Researcher: The target is the regulatory protein ArsR from Treponema: MAISKSELKKIHEMLNKCGPLFIALGDEVRQKLILDIADAGEEGISVMDLTSKSNLSRPAISHHLKILKDSGFVKTIKRGTWVFYKISISENFAEIDKLVNESLRIIEKVRKEQAE

The starting binder is: RRRRDDDDDLEEFERRIERVFELLEILREDRRENGEDDEELERMLRGLEFFLEYIRRRVRWRRRNR

Predicted structure:
């Protein structure tokens, strides 16, 4: 496929605009935490329950959860003295949408040219 | 039970995700060929791929539970 260097450079620059979010999501421990949180649904899941599903210490789990919360991918809900985590759609969606749309434009153009 | 239009929308959504993944792999190959491979870029690519897989999973779940 003949994608130009300028097109690839543009995609890389768009990735960098969302860099902190994607770096937060690019870690295997955090990816598992996200899936465990997502499986809990709207009720959320406590740090204690997340720790019980992991080989990591509670401080390590809490550290990763803070990174995810600071990135905007998860949020906390208080129920009495307990804190639960649930998935939260980030306000960074507009930049991700731009990145996805530009990626699609590029690859669809190349595929169309090769199908002729 | 689900409508035929929902199944067509899901197939198109899935196809678009796969095409983005195709582009990301081309970016990886280009970086490796030019000796520009680095861990920060790779982590960002893994993050984007995970995000897209999460969205794909969420869309599939919603359609099965309607």
């Amino acid at each position: 496929m003949a994608i130009s260097k300028s097109e690839l450079k543009k995609i890389h620059e768009m990735l960098n605009k969302c860099g902190p979010l994607f770096i937060a999501l690019g870690d295997e421990v955090r990816q598992k935490l996200i899936l465990d949180i997502a499986d809990a649904g709207e009720e959320g899941i406590s740090v204690m329950d997340l720790t019980s599903k992991s080989n990591l210490s509670r401080p390590a789990i809490s550290h990763h959860l803070k990174i995810l919360k600071d990135s905007g991918f998860v949020k906390t809900i208080k129920r009495g003295t307990w804190v639960f985590y649930k998935i939260s759609i980030s306000e960074n969606f507009a930049e991700i949408d731009k990145l996805v749309n530009e990626s699609l434009r590029i690859i669809e153009k190349v595929r169309k040219e090769q199908a002729e | 039970r689900r409508r035929r239009d929902d199944d067509d929308d899901l197939e198109e959504f899935e196809r678009r995700i796969e095409r983005v993944f195709e582009l990301l792999e081309i970016l990886r190959e280009d970086r490796r060929e030019n000796g520009e491979d680095d861990e920060e870029l790779e982590r960002m690519l893994r993050g984007l791929e995970f995000f897209l897989e999460y969205i794909r999973r969420r869309v599939r779940w919603r359609r099965r539970n309607r």

Modeller: Every structure and effect on binding described here comes from computation rather than experiment.

Researcher: What do the binder edits Leu41→Met and Leu48→Phe, both in helix 2, do?

Modeller: The design ranks higher and becomes the current lead. Met41 keeps target His12 and adds Leu15, while Phe48 keeps target Leu15, Phe22 and Leu99 and adds Val100. Fuller hydrophobic packing probably helps, though either edit could be responsible.

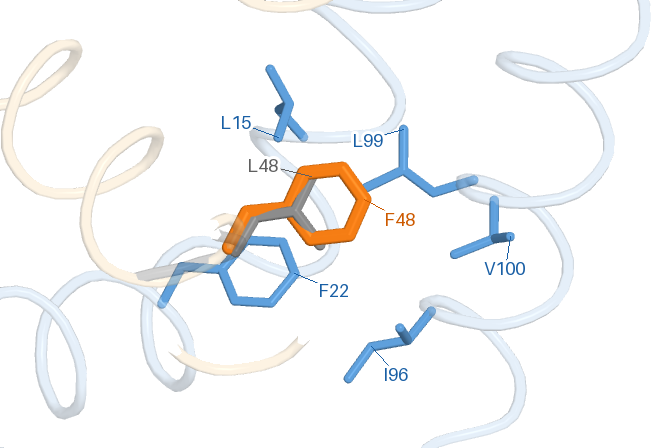
Leu48→Phe beside target Leu15, Phe22, Leu99 and Val100, with the old side chain gray, the new one orange and target residues blue. The close-ups each come from a single predicted structure, whose polar contacts are dashed; some don't hold up in repeat predictions, and the text doesn't count them.

Researcher: Building on that, what about Leu27→Ile, Leu45→Asn, Phe48→Asn and Arg58→Lys?

Modeller: It ranks far lower, with no reliable placement on the target. Leu45 and Phe48 both cover target Leu15 in the current lead, so polar asparagines plausibly suit that greasy surface poorly.

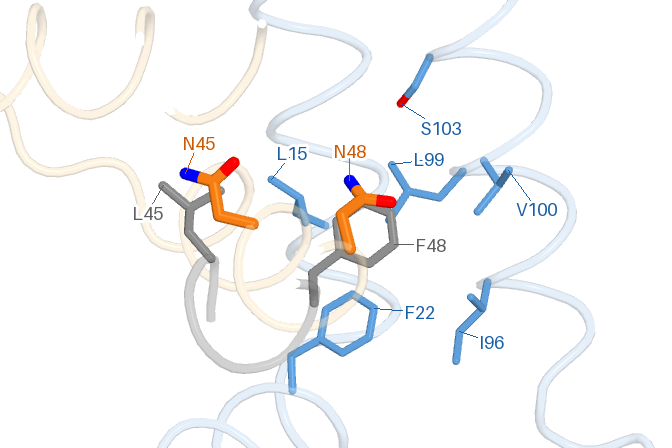
Phe48→Asn and Leu45→Asn, overlaid on the earlier pose, near target Leu15, Phe22 and Leu99.

Researcher: And Arg19→Met, Asp30→Trp, Gly47→Tyr and Phe51→Tyr?

Modeller: Far lower. Met19 loses the salt bridge to target Glu108. Tyr47 puts bulk against target Phe22 and Gly26, while Tyr51 leaves target Leu25 and Phe73 and hydrogen-bonds to Asp97, suggesting that helix 2 is displaced.

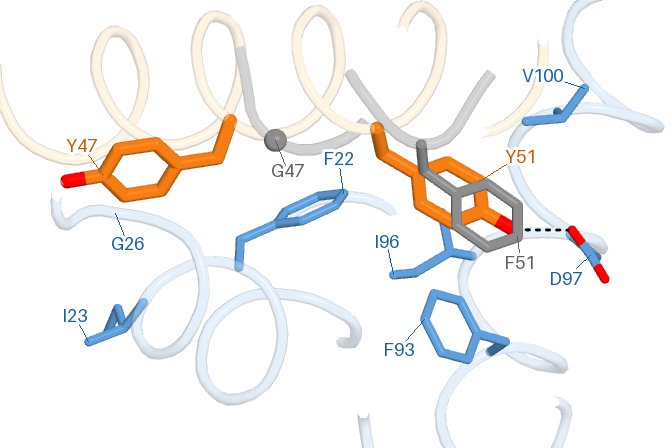
Phe51→Tyr and Gly47→Tyr with target Phe22, Gly26, Phe93 and Asp97.

Researcher: How does a round of Arg43→Leu, Gly47→Leu, Phe50→Tyr and Arg58→Val fare?

Modeller: It ranks much lower, and its pose is uncertain. Leucine may crowd the spot where Gly47 grazes the target, and a hydroxyl may disturb Phe50's fit against target Gln31, Ile34 and Leu35.

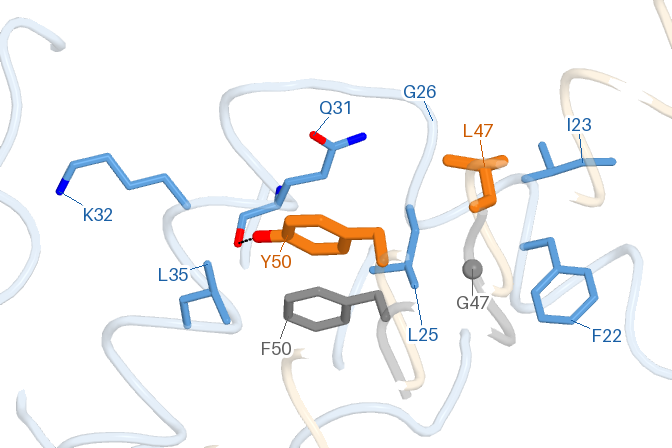
Phe50→Tyr and Gly47→Leu near target Phe22, Gly26, Gln31 and Leu35.

Researcher: What about Asp30→Arg, Arg43→Thr, Phe51→Tyr and Tyr54→Phe?

Modeller: This ranks higher, so all four join the current lead. Arg30 trades contact with target Leu8 for a hydrogen bond to the Ile3 backbone. Thr43 still meets target Ile23 and Gly26 but removes a positive charge near the target's own Arg30. Tyr51 keeps the same neighbours, and Phe54 adds target Ile87 and Ile89. Less repulsion and broader nonpolar contact could both contribute.

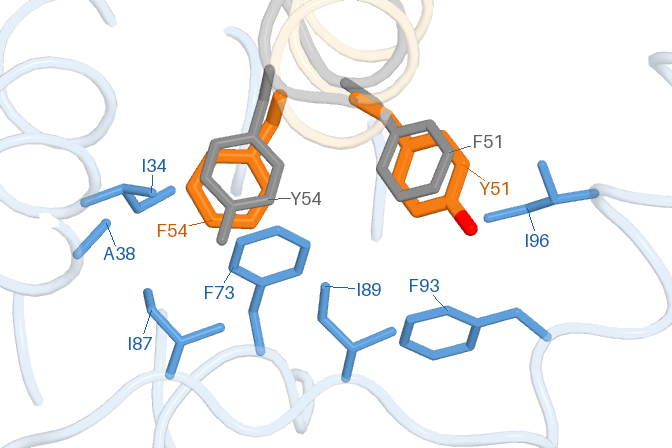
Tyr54→Phe and Phe51→Tyr among target Phe73, Ile87, Ile89 and Phe93.

Researcher: From there, Phe48→His and Phe54→Leu?

Modeller: The pair ranks far lower. His48 retains only target Phe22, and Leu54 only target Ile34. The more polar ring and the smaller side chain apparently leave both hydrophobic patches underfilled.

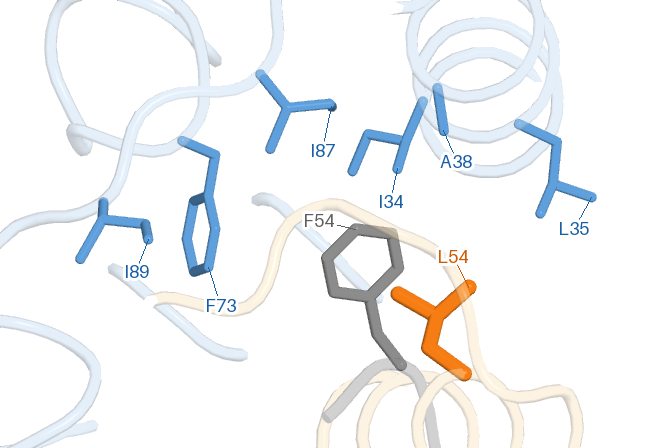
Phe54→Leu beside target Ile34, Phe73, Ile87 and Ile89.

Researcher: Met41→Leu with Arg46→Asn?

Modeller: The rank is about the same, and the current lead stays. Either residue at 41 touches target His12. Asn46 loses the hydrogen bond to the backbone of target Gly26, which seems dispensable.

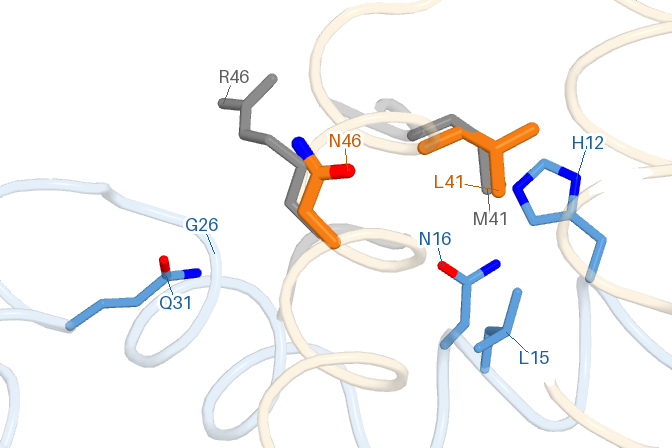
Met41→Leu and Arg46→Asn near target His12, Gly26 and Gln31.

Researcher: What happens with Arg46→Asp and Tyr51→Leu?

Modeller: It ranks roughly level, and neither edit is kept. Asp46 also gives up that hydrogen bond. Leu51 loses target Phe93 but holds Leu25, Phe73 and Ile96, so a ring appears optional there.

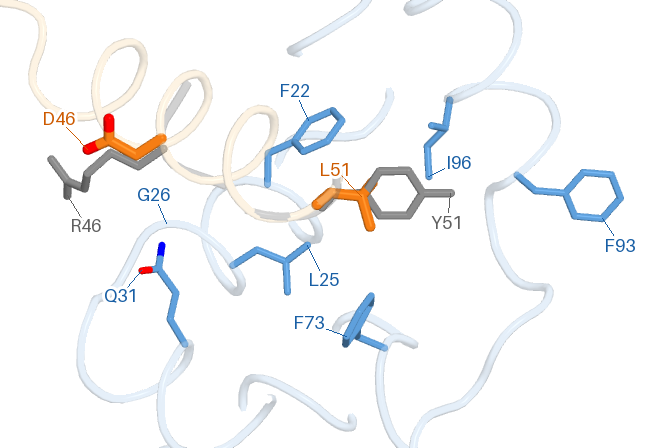
Tyr51→Leu and Arg46→Asp with target Leu25, Gly26, Phe73 and Ile96.

Researcher: And Leu23→Gln, Leu27→Ala, Phe48→Val and Arg57→Asn?

Modeller: Together they rank far lower. In helix 1, Gln23 keeps only target Ile107, and Ala27 no longer reaches target Leu8. In helix 2, Val48 holds only target Phe22, and Asn57 loses the salt bridge to target Asp39. The cost may be spread across both helices.

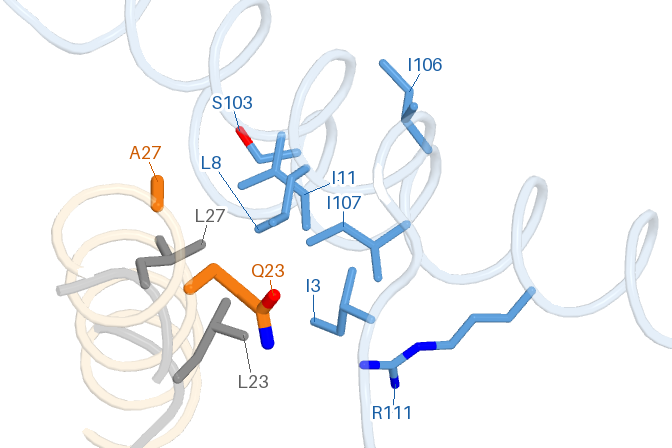
Leu23→Gln and Leu27→Ala near target Ile3, Leu8, Ile106 and Ile107.

Researcher: How about Arg19→His and Val20→His?

Modeller: That design ranks much lower. His19 touches target Leu104 in place of Ile107, Glu108 and Arg111. His20 moves from target Ser103 and Leu104 to Ile96, Asp97 and Val100. Helix 1 seems to slide, and a new hydrogen bond to Asp97 does not compensate.

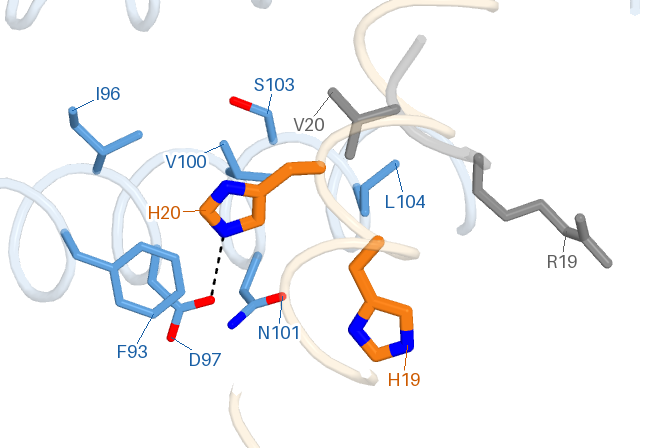
Val20→His and Arg19→His with target Asp97, Val100 and Leu104.

Researcher: Glu22→Phe, Arg30→Trp, Phe50→Asn and Tyr51→Phe?

Modeller: Far lower, with no dependable pose to explain it. The edits remove Glu22's salt bridge to target Arg111 and Phe50's ring beside target Ile34 and Leu35, either of which might matter.

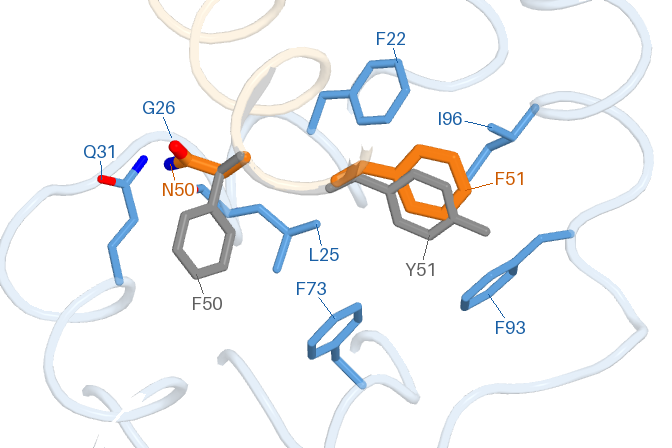
Tyr51→Phe and Phe50→Asn, overlaid on the earlier pose, near target Gln31, Phe73 and Phe93.

Researcher: What do Gly47→Leu and Arg58→Ile give?

Modeller: A design that ranks lower. Leu47 gains packing against target Phe22 and Ile23, but binder Thr43 loses target Ile23 and Gly26, and Ile58 lacks arginine's contact with target Ile89. Bulk at 47 may prop the helix away.

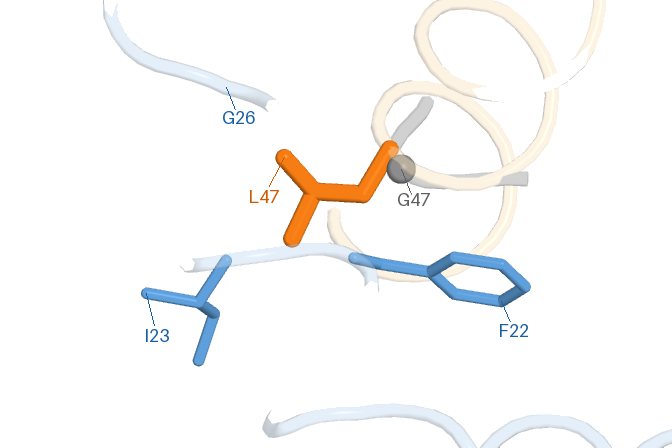
Gly47→Leu beside target Phe22, Ile23 and Gly26, with the old binder overlaid on the new pose.

Researcher: And a round of Leu45→Met, Phe48→Leu, Phe50→Leu and Leu52→Trp?

Modeller: It ranks far lower and cannot be placed with confidence. Two interface rings disappear, while tryptophan enters where Leu52 only brushes target Val100. The starting binder accommodates Leu48, so that edit alone is an unlikely explanation.

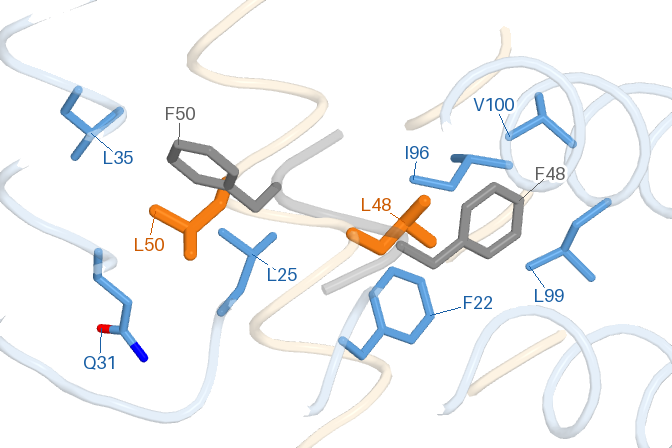
Phe48→Leu and Phe50→Leu near target Phe22, Gln31, Leu35 and Val100.

Researcher: What about Val20→Phe, Leu27→Ser, Thr43→Asn and Phe54→Leu?

Modeller: These rank much lower. Phe20 exchanges target Leu104 for Ile11 and Val100, and Ser27 swaps target Leu8 for a hydrogen bond to His12. Asn43 hardly reaches the target, and Leu54 loses target Ala38, Phe73 and Ile87. Binder Phe13 also enters the interface, suggesting a shifted fit.

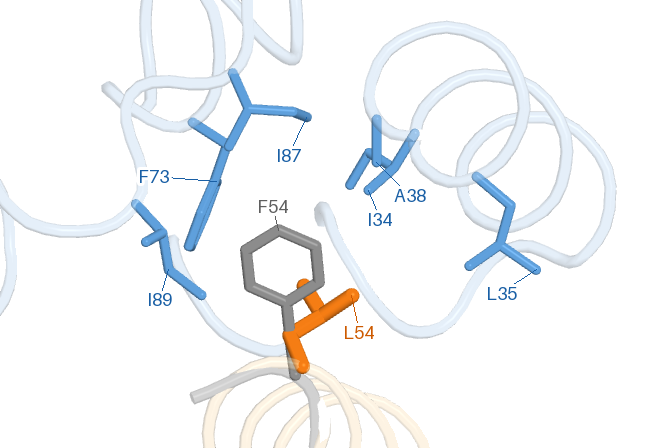
Phe54→Leu among target Ile34, Ala38, Phe73 and Ile89.

Researcher: Leu23→Phe, Arg30→Asp, Thr43→Arg and Phe48→Tyr?

Modeller: The rank is essentially unchanged, so the current lead stands. Phe23 adds target Ile11, and Tyr48 preserves the ring's packing while hydrogen-bonding to target Ser103. Asp30 loses the bond to target Ile3, and Arg43 pairs with target Asp27 but sits near target Arg30. Gains and losses may cancel.

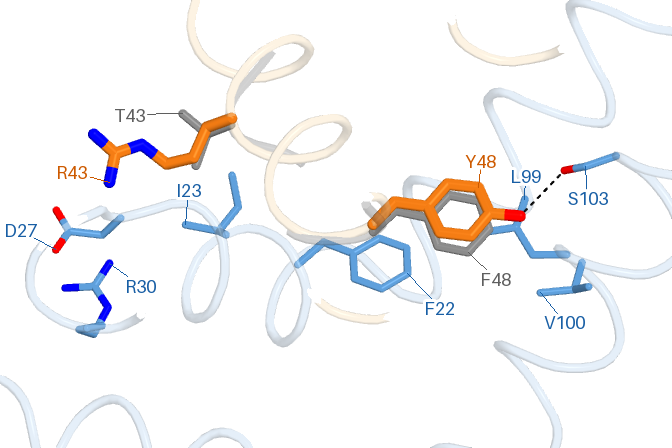
Phe48→Tyr and Thr43→Arg with target Phe22, Asp27, Arg30 and Ser103.

Researcher: How do Arg19→His and Phe48→Gly fare?

Modeller: They rank far lower. His19 again lacks the salt bridge to target Glu108, and Gly48 merely skims target Phe22, probably leaving a hydrophobic gap where the ring sat.

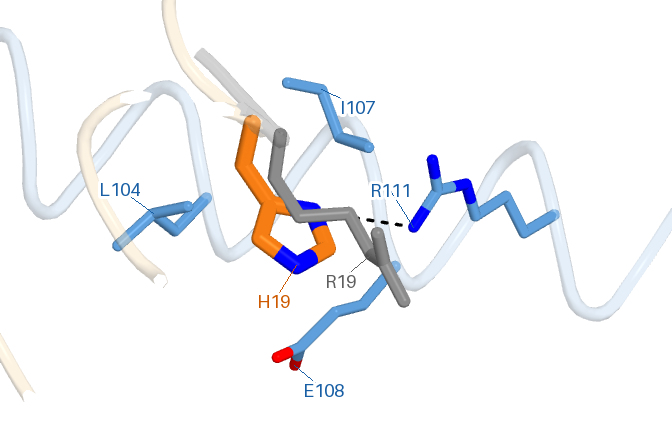
Arg19→His near target Leu104, Ile107, Glu108 and Arg111.

Researcher: And Arg19→Leu, Leu23→Phe, Glu33→Arg and Arg58→Lys?

Modeller: Much lower. Leu19 leaves target Ile107, Glu108 and Arg111 for Leu104, and Lys58 loses target Ile89. Phe23 keeps the same partners and position 33 has no stable contact either way, so suspicion falls mainly on 19 and 58.

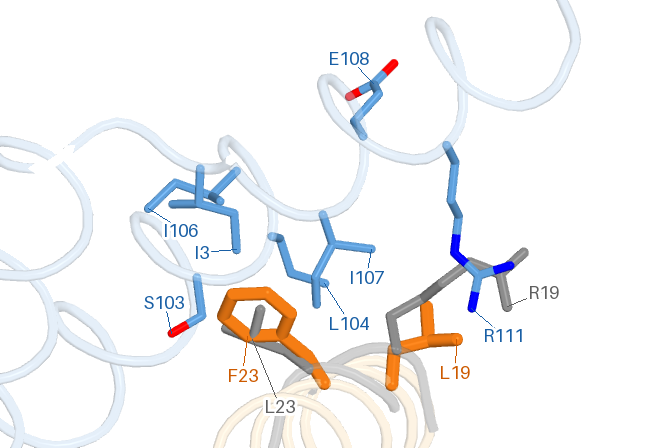
Leu23→Phe and Arg19→Leu with target Ile3, Leu104, Ile107 and Glu108.

Researcher: What about Arg16→Asn and Gly47→Ile?

Modeller: The design ranks far lower, and its pose is unreliable. Asparagine may be too short to replace Arg16 against target Leu104, and branched isoleucine may not fit where Gly47 approaches target Phe22, Leu25 and Gly26.

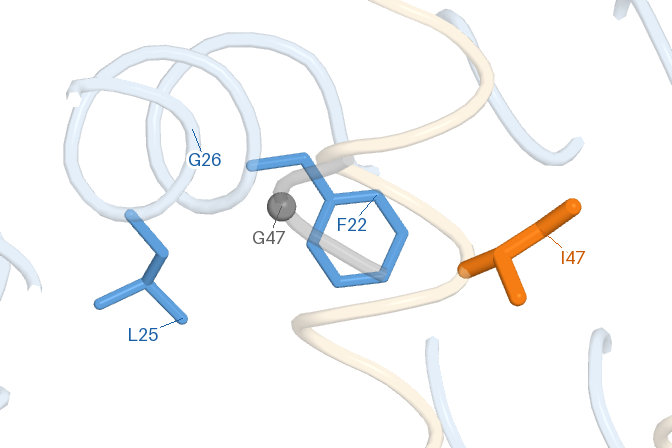
Gly47→Ile, overlaid on the earlier pose, beside target Phe22, Leu25 and Gly26.

Researcher: Which design ranks highest overall?

Modeller: The current lead, carrying Asp30→Arg, Leu41→Met, Arg43→Thr, Leu48→Phe, Phe51→Tyr and Tyr54→Phe. It ranks higher than the start and has a confidently predicted interface. Its sequence is: RRRRDDDDDLEEFERRIERVFELLEILRERRRENGEDDEEMETMLRGFEFYLEFIRRRVRWRRRNR

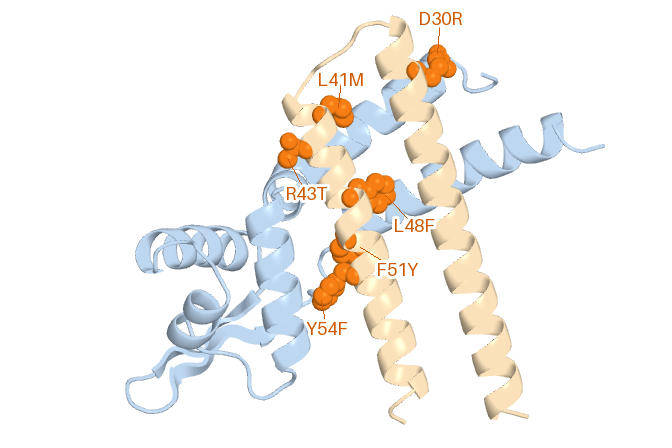
The final complex, with the target pale blue, the binder pale orange and side chains that differ from the start as orange spheres.

Researcher: So what does this target want from a binder?

Modeller: The predictions favor broad hydrophobic contact from both helices, though edits always come in groups, so each position's preference is an inference. In helix 2, they favor phenylalanine, or perhaps tyrosine, at 48 against target Leu15, Phe22, Leu99 and Val100. They also favor Phe50 against target Ile34 and Leu35, and Phe54 against target Phe73, Ile87 and Ile89. Position 51 accepts an aromatic residue or leucine, and Met44 and Leu45 extend the nonpolar face.

In helix 1, they favor Val20, leucine or phenylalanine at 23, and Leu27. Predicted salt bridges flank the packing: binder Arg19 with target Glu108, binder Glu22 with target Arg111, and binder Arg57 with target Asp39. Binder positions 30, 41 and 46 allow some variation.

The predictions disfavor replacing Arg19 or Phe50, adding bulk at Gly47 or Val20, shrinking Phe54 to leucine, and putting small residues or histidine at 48. New hydrogen bonds do not appear to make up for lost hydrophobic fit.